Editing a nanobody against a bacterial DUF1232 protein

The target is a bacterial DUF1232 domain-containing protein, possibly one domain of it: MEKTLQKFYDLLPESLRSVAARHSQSLDSATADYLRDELKAYRKQAAAESLKNNCIDIELVDRMIETLKRLLSDFNRFNDAEKMVISAATRYFLDSEDAQLDFSDRFGFDDDLAVLNAALLAIGKEDMIVVRA

The starting binder is this nanobody, numbered sequentially rather than by an antibody scheme: QVQLQESGGGLVQPGGSLRLSCAASGFTDRYYVDSWVRQAPGEGREWVSSIVRINGKTYYADSVKGRFTIARDNVKNTLYLLMDSLKSDDTAVYYCARQDVLLPELRSWGQGTQVTVSS

Every structure and binding change described here is a computed prediction, unconfirmed by measurement.

Trial 1 makes the edit L103Y in the binder's CDR3 loop, where Leu103 rests against target Pro13. The modelled interface is plausibly less stable, so the starting design remains the baseline. Tyr103 still meets Pro13, but nearby binder Val101 loses its backbone hydrogen bond to target Asn117. The bulky ring may push the loop out of register.

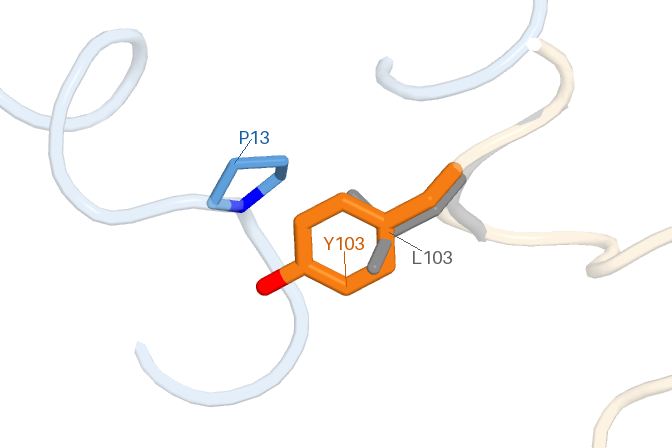
L103Y beside target Pro13, with the old side chain gray, the new one orange and the target blue. Throughout, dashed lines are the polar contacts of just the one model drawn; only those that persist from model to model count as bonds in the text.

Trial 2 combines I54K and E105K. Binder Ile54, in CDR2, lies against target Glu126, while Glu105, in CDR3, sits near the like charge of target Asp110. The pair seems to diminish predicted affinity greatly and is dropped. Although both lysines look like partners for these acids, the variant cannot be placed reliably on the target, leaving no contacts to explain the result.

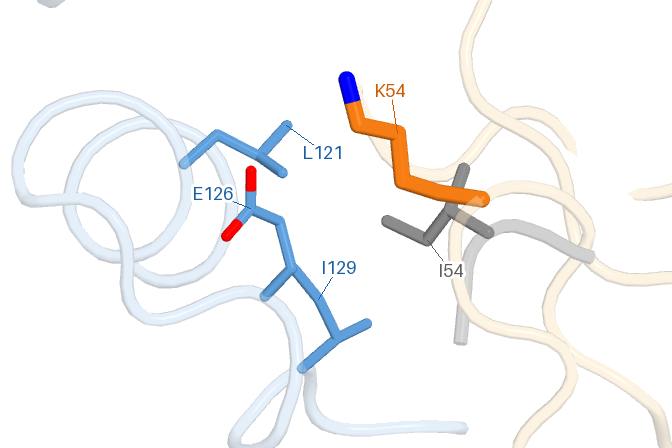
I54K with target Leu121, Glu126 and Ile129.

Trial 3 makes V101Q and R107D in CDR3. Val101 touches target Asn117 and Ile129 and bonds to Asn117 through its backbone, while binder Arg107 grazes target Arg132. Following these edits, the complex shows severely impaired predicted binding, and the baseline stands. The binding arrangement is uncertain. A polar glutamine may suit Ile129 poorly, but the charge reversal could also be responsible.

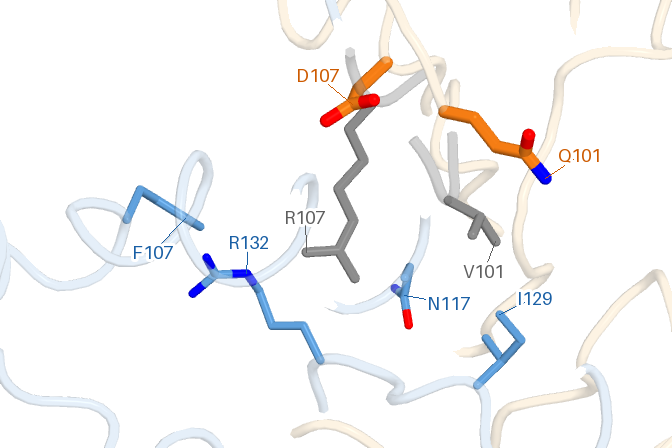
V101Q and R107D laid onto the baseline's pose, with target Phe107, Asn117, Ile129 and Arg132.

Trial 4 pairs R53L in CDR2 with Q99E in CDR3. Arg53 has no lasting target contact, and Gln99 only brushes target Arg132. Carrying both edits, the binder is predicted to attach far more firmly and becomes the baseline. Neither new residue holds a steady contact, though binder Tyr31 gains one with target Leu11 and binder Leu103 eases away from target Pro13. The edits may act through loop shape or a less positive overall charge, but the contacts do not explain so large a gain.

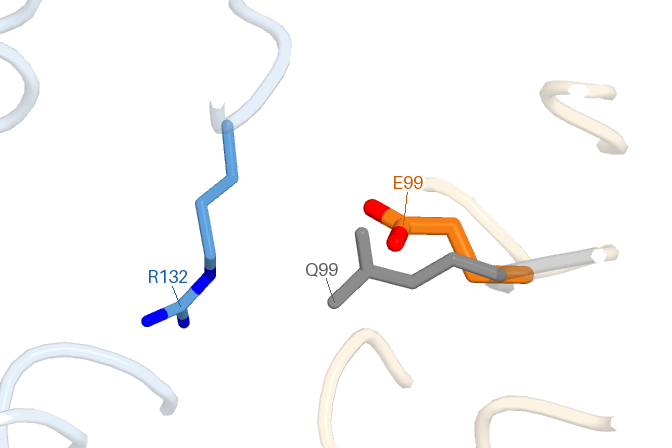
Q99E with target Arg132.

Trial 5 introduces I54Y and V101L, replacing the isoleucine against target Glu126 and the valine against target Asn117 and Ile129. The interface is predicted to be much less stable, and neither edit is kept. No dependable model of the complex emerges. Both edits replace a side chain branched near the backbone with a larger one, so either might fit poorly.

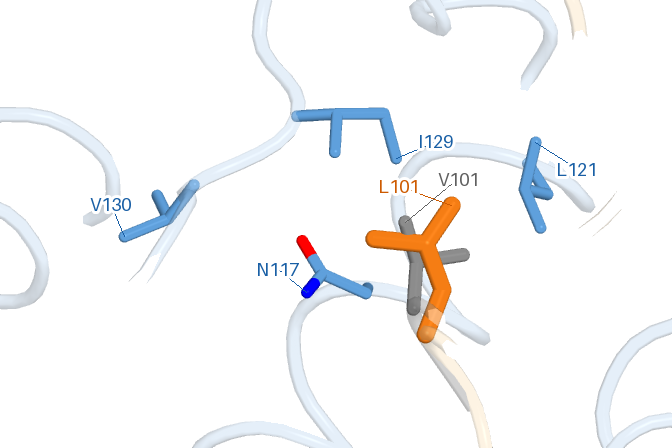
V101L with target Asn117, Leu121, Ile129 and Val130.

Trial 6 makes L102G in CDR3, where Leu102 nestles among target Leu11, Asn117, Ala118 and Leu121. The edit seems to diminish computed affinity sharply and is discarded. Gly102 only skims target Leu11, Pro13 and Ala114. Binder Leu103 returns to Pro13, but binder Val101 loses both its bond to Asn117 and its contact with target Ile129. The leucine probably anchors the loop by covering this largely hydrophobic helical surface, which glycine has no side chain to do.

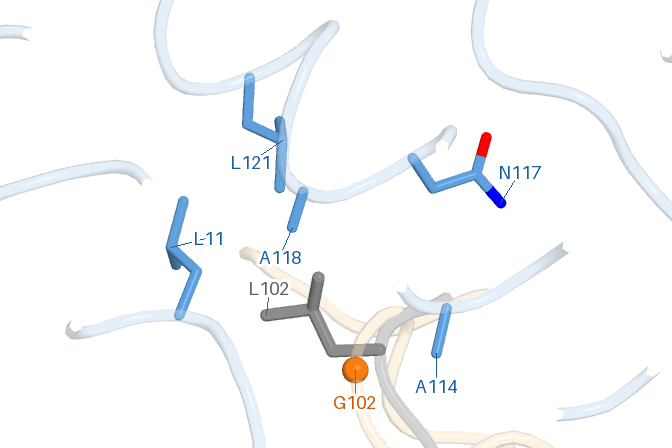
L102G with target Leu11, Ala114, Asn117, Ala118 and Leu121.

Trial 7 makes I54V and K57R in CDR2. Ile54 contacts target Glu126, and Lys57 lies along target Asp127, hydrogen bonding to its backbone. The modelled complex shows impaired binding, so the baseline stays. Val54 retains the Glu126 contact, whereas Arg57 hardly reaches Asp127. The lost bond is a plausible cause, though the smaller valine may contribute.

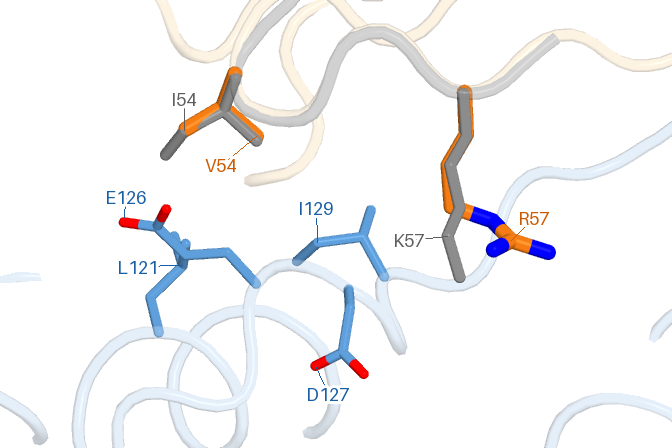
I54V and K57R with target Leu121, Glu126, Asp127 and Ile129.

Trial 8 combines L102M and L103M. Leu102 occupies the patch around target Ala118, and Leu103 lightly touches target Pro13. With two methionines, the binder is expected to attach less firmly and is set aside. Met102 keeps target Leu11, Ala118 and Leu121 but loses Asn117, Met103 remains marginal, and binder Glu105 stops resting on target Asp110. Flexible methionine may fill the patch less snugly than leucine, although the two edits cannot be separated.

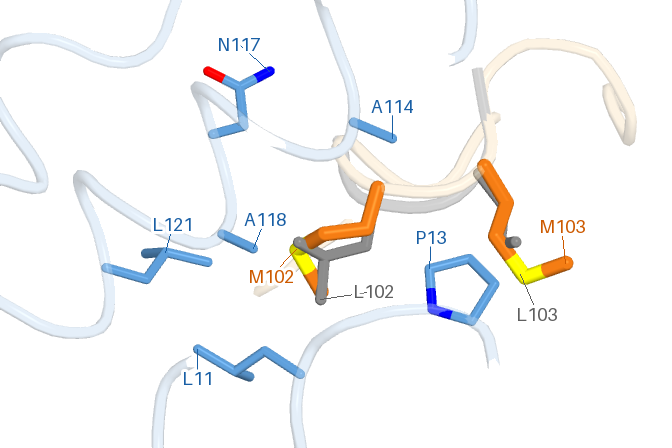
L102M and L103M with target residues including Leu11, Pro13, Asn117 and Leu121.

Trial 9 joins Y31R in CDR1 with Y59S in CDR2. Tyr31 covers target Leu11 and Leu121, and Tyr59 leans on target Val131. The computed interface is plausibly less stable, and the baseline holds. Arg31 retains only Leu121, while Ser59 makes no consistent contact. Removing two aromatic rings probably leaves hydrophobic surface less well covered, with each edit's share unknown.

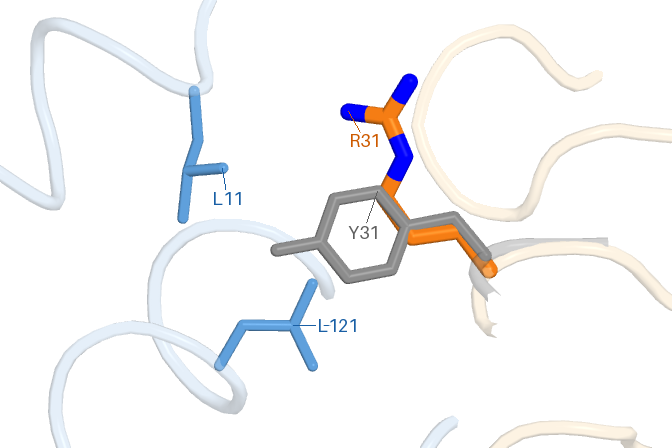
Y31R with target Leu11 and Leu121.

Trial 10 makes N55K in CDR2, where Asn55 hydrogen bonds to the backbone of target Glu126. The edit seems to reduce predicted affinity greatly and is not kept. Lys55 lies against Glu126 without forming that bond. The short amide likely has the reach and geometry this backbone needs, and an opposite charge apparently does not compensate.

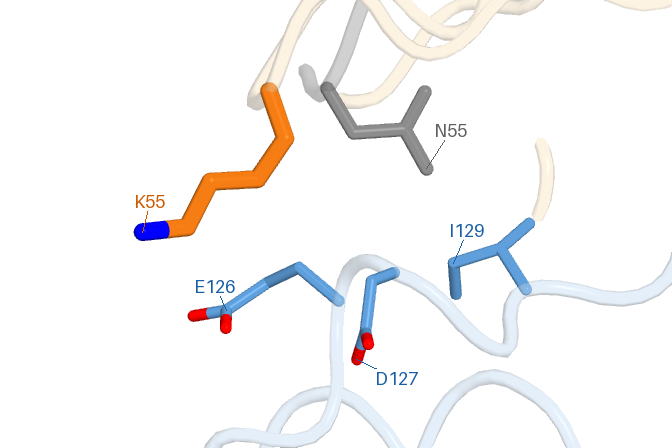
N55K with target Glu126, Asp127 and Ile129.

Trial 11 makes V101I and L103Q. Val101 sits against target Asn117 and Ile129, and Leu103 just reaches target Pro13. Following these edits, the complex shows improved predicted binding, and both enter the baseline. Ile101 preserves the valine's contacts and backbone bond and adds target Leu121, while Gln103 has no regular partner. Isoleucine may help by extending the hydrophobic contact while keeping valine's branching, but a polar residue at the loosely engaged position 103 could help too.

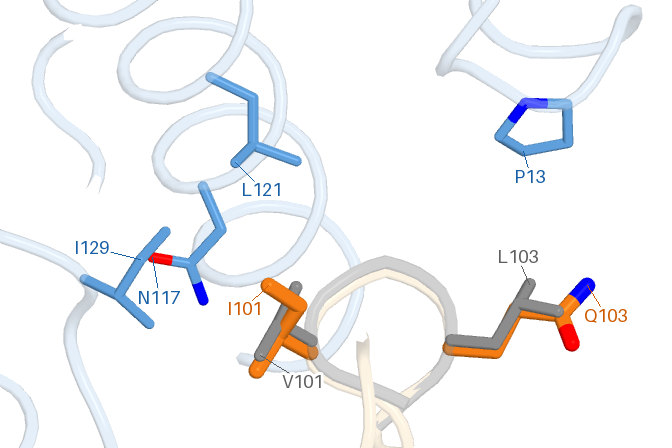
V101I and L103Q with target Pro13, Asn117, Leu121 and Ile129.

Trial 12 makes N55Y, replacing the asparagine bonded to the backbone of target Glu126. Carrying it, the binder is predicted to attach far less firmly, so the baseline is unchanged. Tyr55 presses against target Glu126 and Asp127 without the bond. Binder Arg30 also loses its salt bridge to Glu126, and binder Lys57 its bond to Asp127. The ring appears to disrupt a whole cluster of polar interactions.

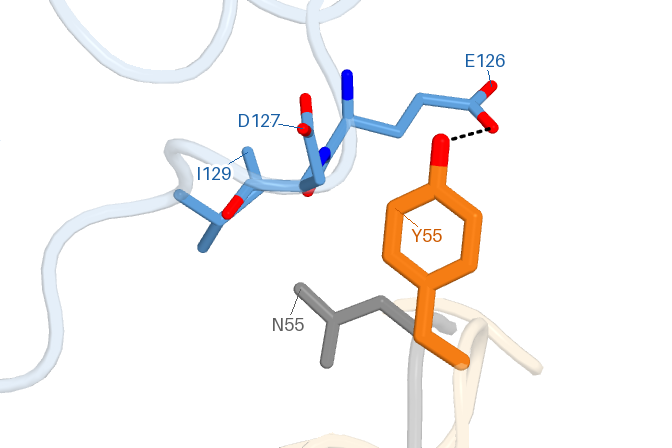
N55Y with target Glu126, Asp127 and Ile129.

Trial 13 combines I54R and N55K, changing two neighbours that both engage target Glu126. The modelled interface is plausibly far less stable, and the pair is dropped. Neither new side chain stays in touch with the target. Binder Leu53 now meets Glu126, but the binder loses its Arg30 salt bridge, its Tyr59 contact with target Val131 and its Ile101 bond to target Asn117. Such scattered losses suggest that the whole nanobody shifts.

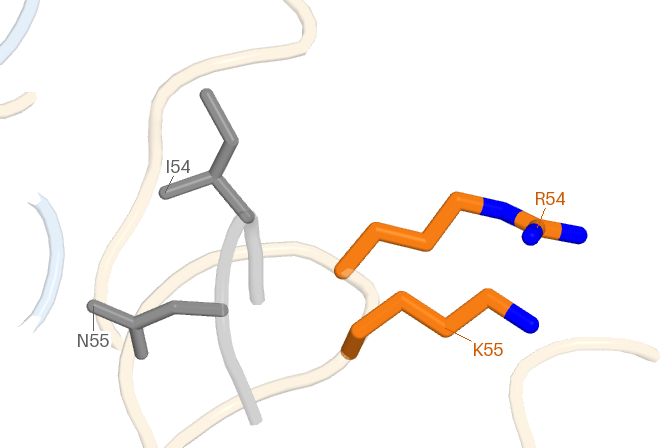
I54R and N55K, with the old binder laid onto the new pose and no target residue near enough to draw.

Trial 14 makes Y31I and L102F. Both old residues touch target Leu11 and Leu121, and Leu102 also meets target Asn117 and Ala118. The edits seem to diminish modelled affinity greatly and are discarded. Phe102 keeps the leucine's partners, Ile31 has no stable contact, and binder Ile101 no longer lies against Asn117. Crowding by phenylalanine, loss of the tyrosine or both may be responsible, since keeping the same neighbours does not guarantee the same fit.

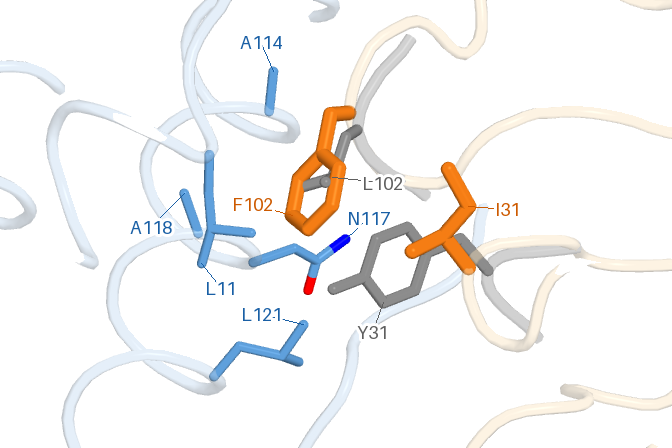
Y31I and L102F with target Leu11, Ala114, Asn117, Ala118 and Leu121.

Trial 15 makes E105G in CDR3, where Glu105 lies against the similarly charged target Asp110. The complex shows improved computed binding, and the edit joins the baseline. Gly105 only brushes target Asp110 and Arg132. Binder Val52 gains contact with target Val131, while binder Ile101 stops packing against target Asn117 but keeps its backbone bond. Relief of repulsion between the acids is the likely reason, perhaps aided by a more flexible loop.

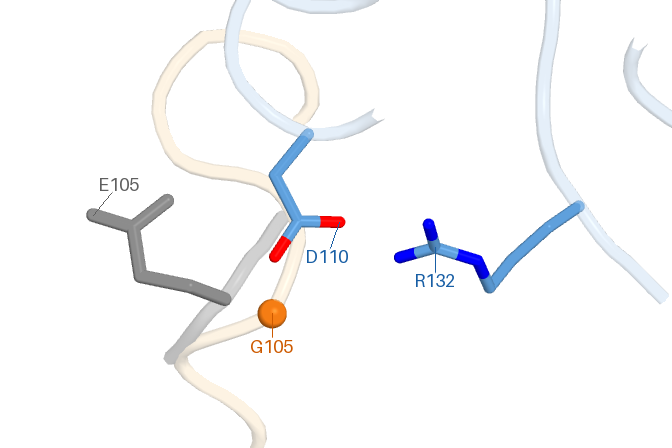
E105G with target Asp110 and Arg132.

Trial 16 pairs Y31R with R107T. Tyr31 rests on target Leu11 and Leu121, and Arg107 grazes target Arg132. With these edits, the binder is expected to attach about as firmly as before, and the baseline is retained. Arg31 only skims the two leucines, and Thr107 makes no lasting contact. Tyr31 may therefore be replaceable, which would point toward Y59S in trial 9, unless R107T offsets a loss here.

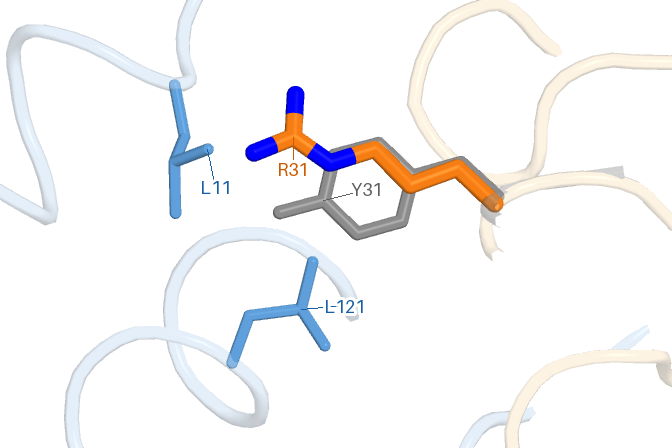
Y31R with target Leu11 and Leu121.

Trial 17 makes V52K in CDR2, where Val52 touches target Val131. The interface is predicted to be far less stable, and the edit is dropped. Lys52 lies against target Ile129 and bonds to its backbone, and binder Arg107 gains a bond to the backbone of target Arg132. However, binder Asn55 and Lys57 lose their bonds to target Glu126 and Asp127. The long lysine probably displaces CDR2, costing more than the new bonds return.

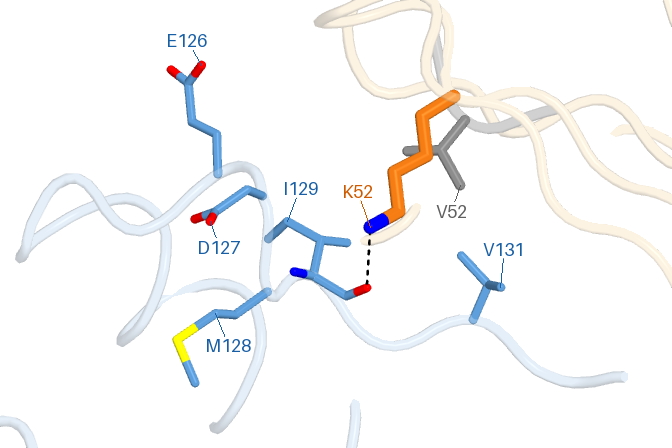
V52K with target Glu126, Asp127, Met128, Ile129 and Val131.

Trial 18 combines I101V and G105S. Ile101 touches target Ile129 and bonds to target Asn117, while Gly105 skims target Asp110 and Arg132. The pair seems to diminish predicted affinity and is not kept. Val101 retains both interactions and also packs against Asn117, and Ser105 settles against Asp110, but binder Val52 loses target Val131. A subtle repositioning may be involved, though the contacts do not single out either edit.

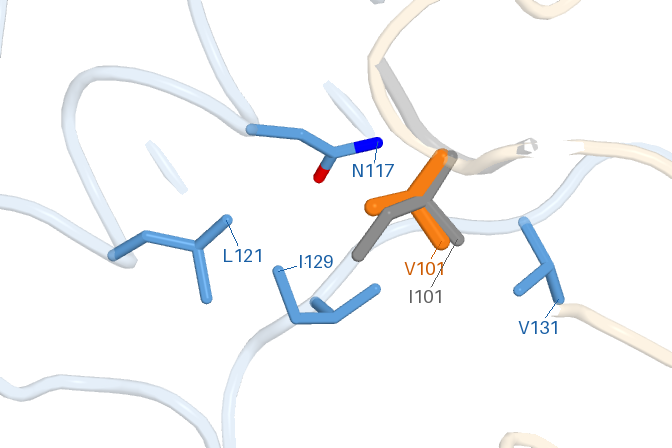
I101V with target Asn117, Leu121, Ile129 and Val131.

The best design overall carries R53L, Q99E, V101I, L103Q and E105G. It is predicted to bind far better than the start, and its interface is modelled with confidence.

Its sequence is: QVQLQESGGGLVQPGGSLRLSCAASGFTDRYYVDSWVRQAPGEGREWVSSIVLINGKTYYADSVKGRFTIARDNVKNTLYLLMDSLKSDDTAVYYCAREDILQPGLRSWGQGTQVTVSS

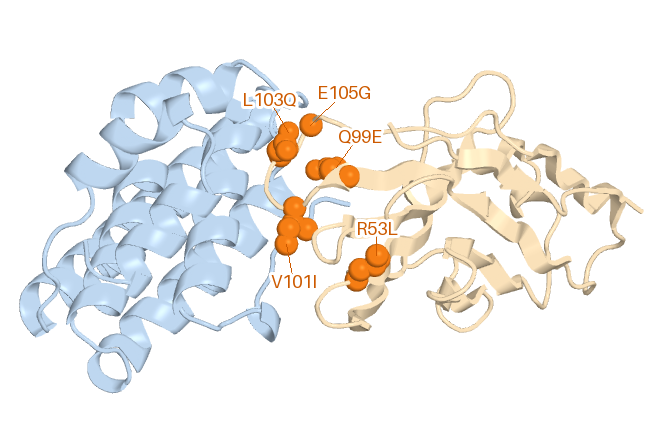
The final complex, with the target pale blue, the binder pale orange and side chains that differ from the start as orange spheres.

The predictions favor a binder that sets hydrophobic CDR3 residues against the target's helices. Binder Leu102 covers target Leu11, Asn117, Ala118 and Leu121, and every variant replacing it fares worse. Binder Ile101 meets target Ile129 and bonds through its backbone to Asn117, with a hydrophobic side chain branched near the backbone apparently preferred. Binder Pro104 lies against target Asp110, Leu113 and Ala114. Nearby, the predictions favor glycine over glutamate at binder position 105, and accept glutamine at 103 while disfavoring tyrosine.

Around target Glu126 and Asp127, they favor precise polar contacts: a salt bridge from binder Arg30 and bonds to the target backbone from binder Asn55 and Lys57, with Ile54 packed alongside. Binder Val33 and Val52 on target Val131, framework Trp47 on target Ala133 and the possibly replaceable CDR1 Tyr31 add hydrophobic cover. The changes to avoid are stripping the side chain from binder position 102, enlarging position 55 and putting lysine at 52. Although this stretch of the target is acidic, every variant adding positive charge to CDR2 is predicted to bind much worse, so preserving its fit and hydrogen bonds appears to matter more than matching charges.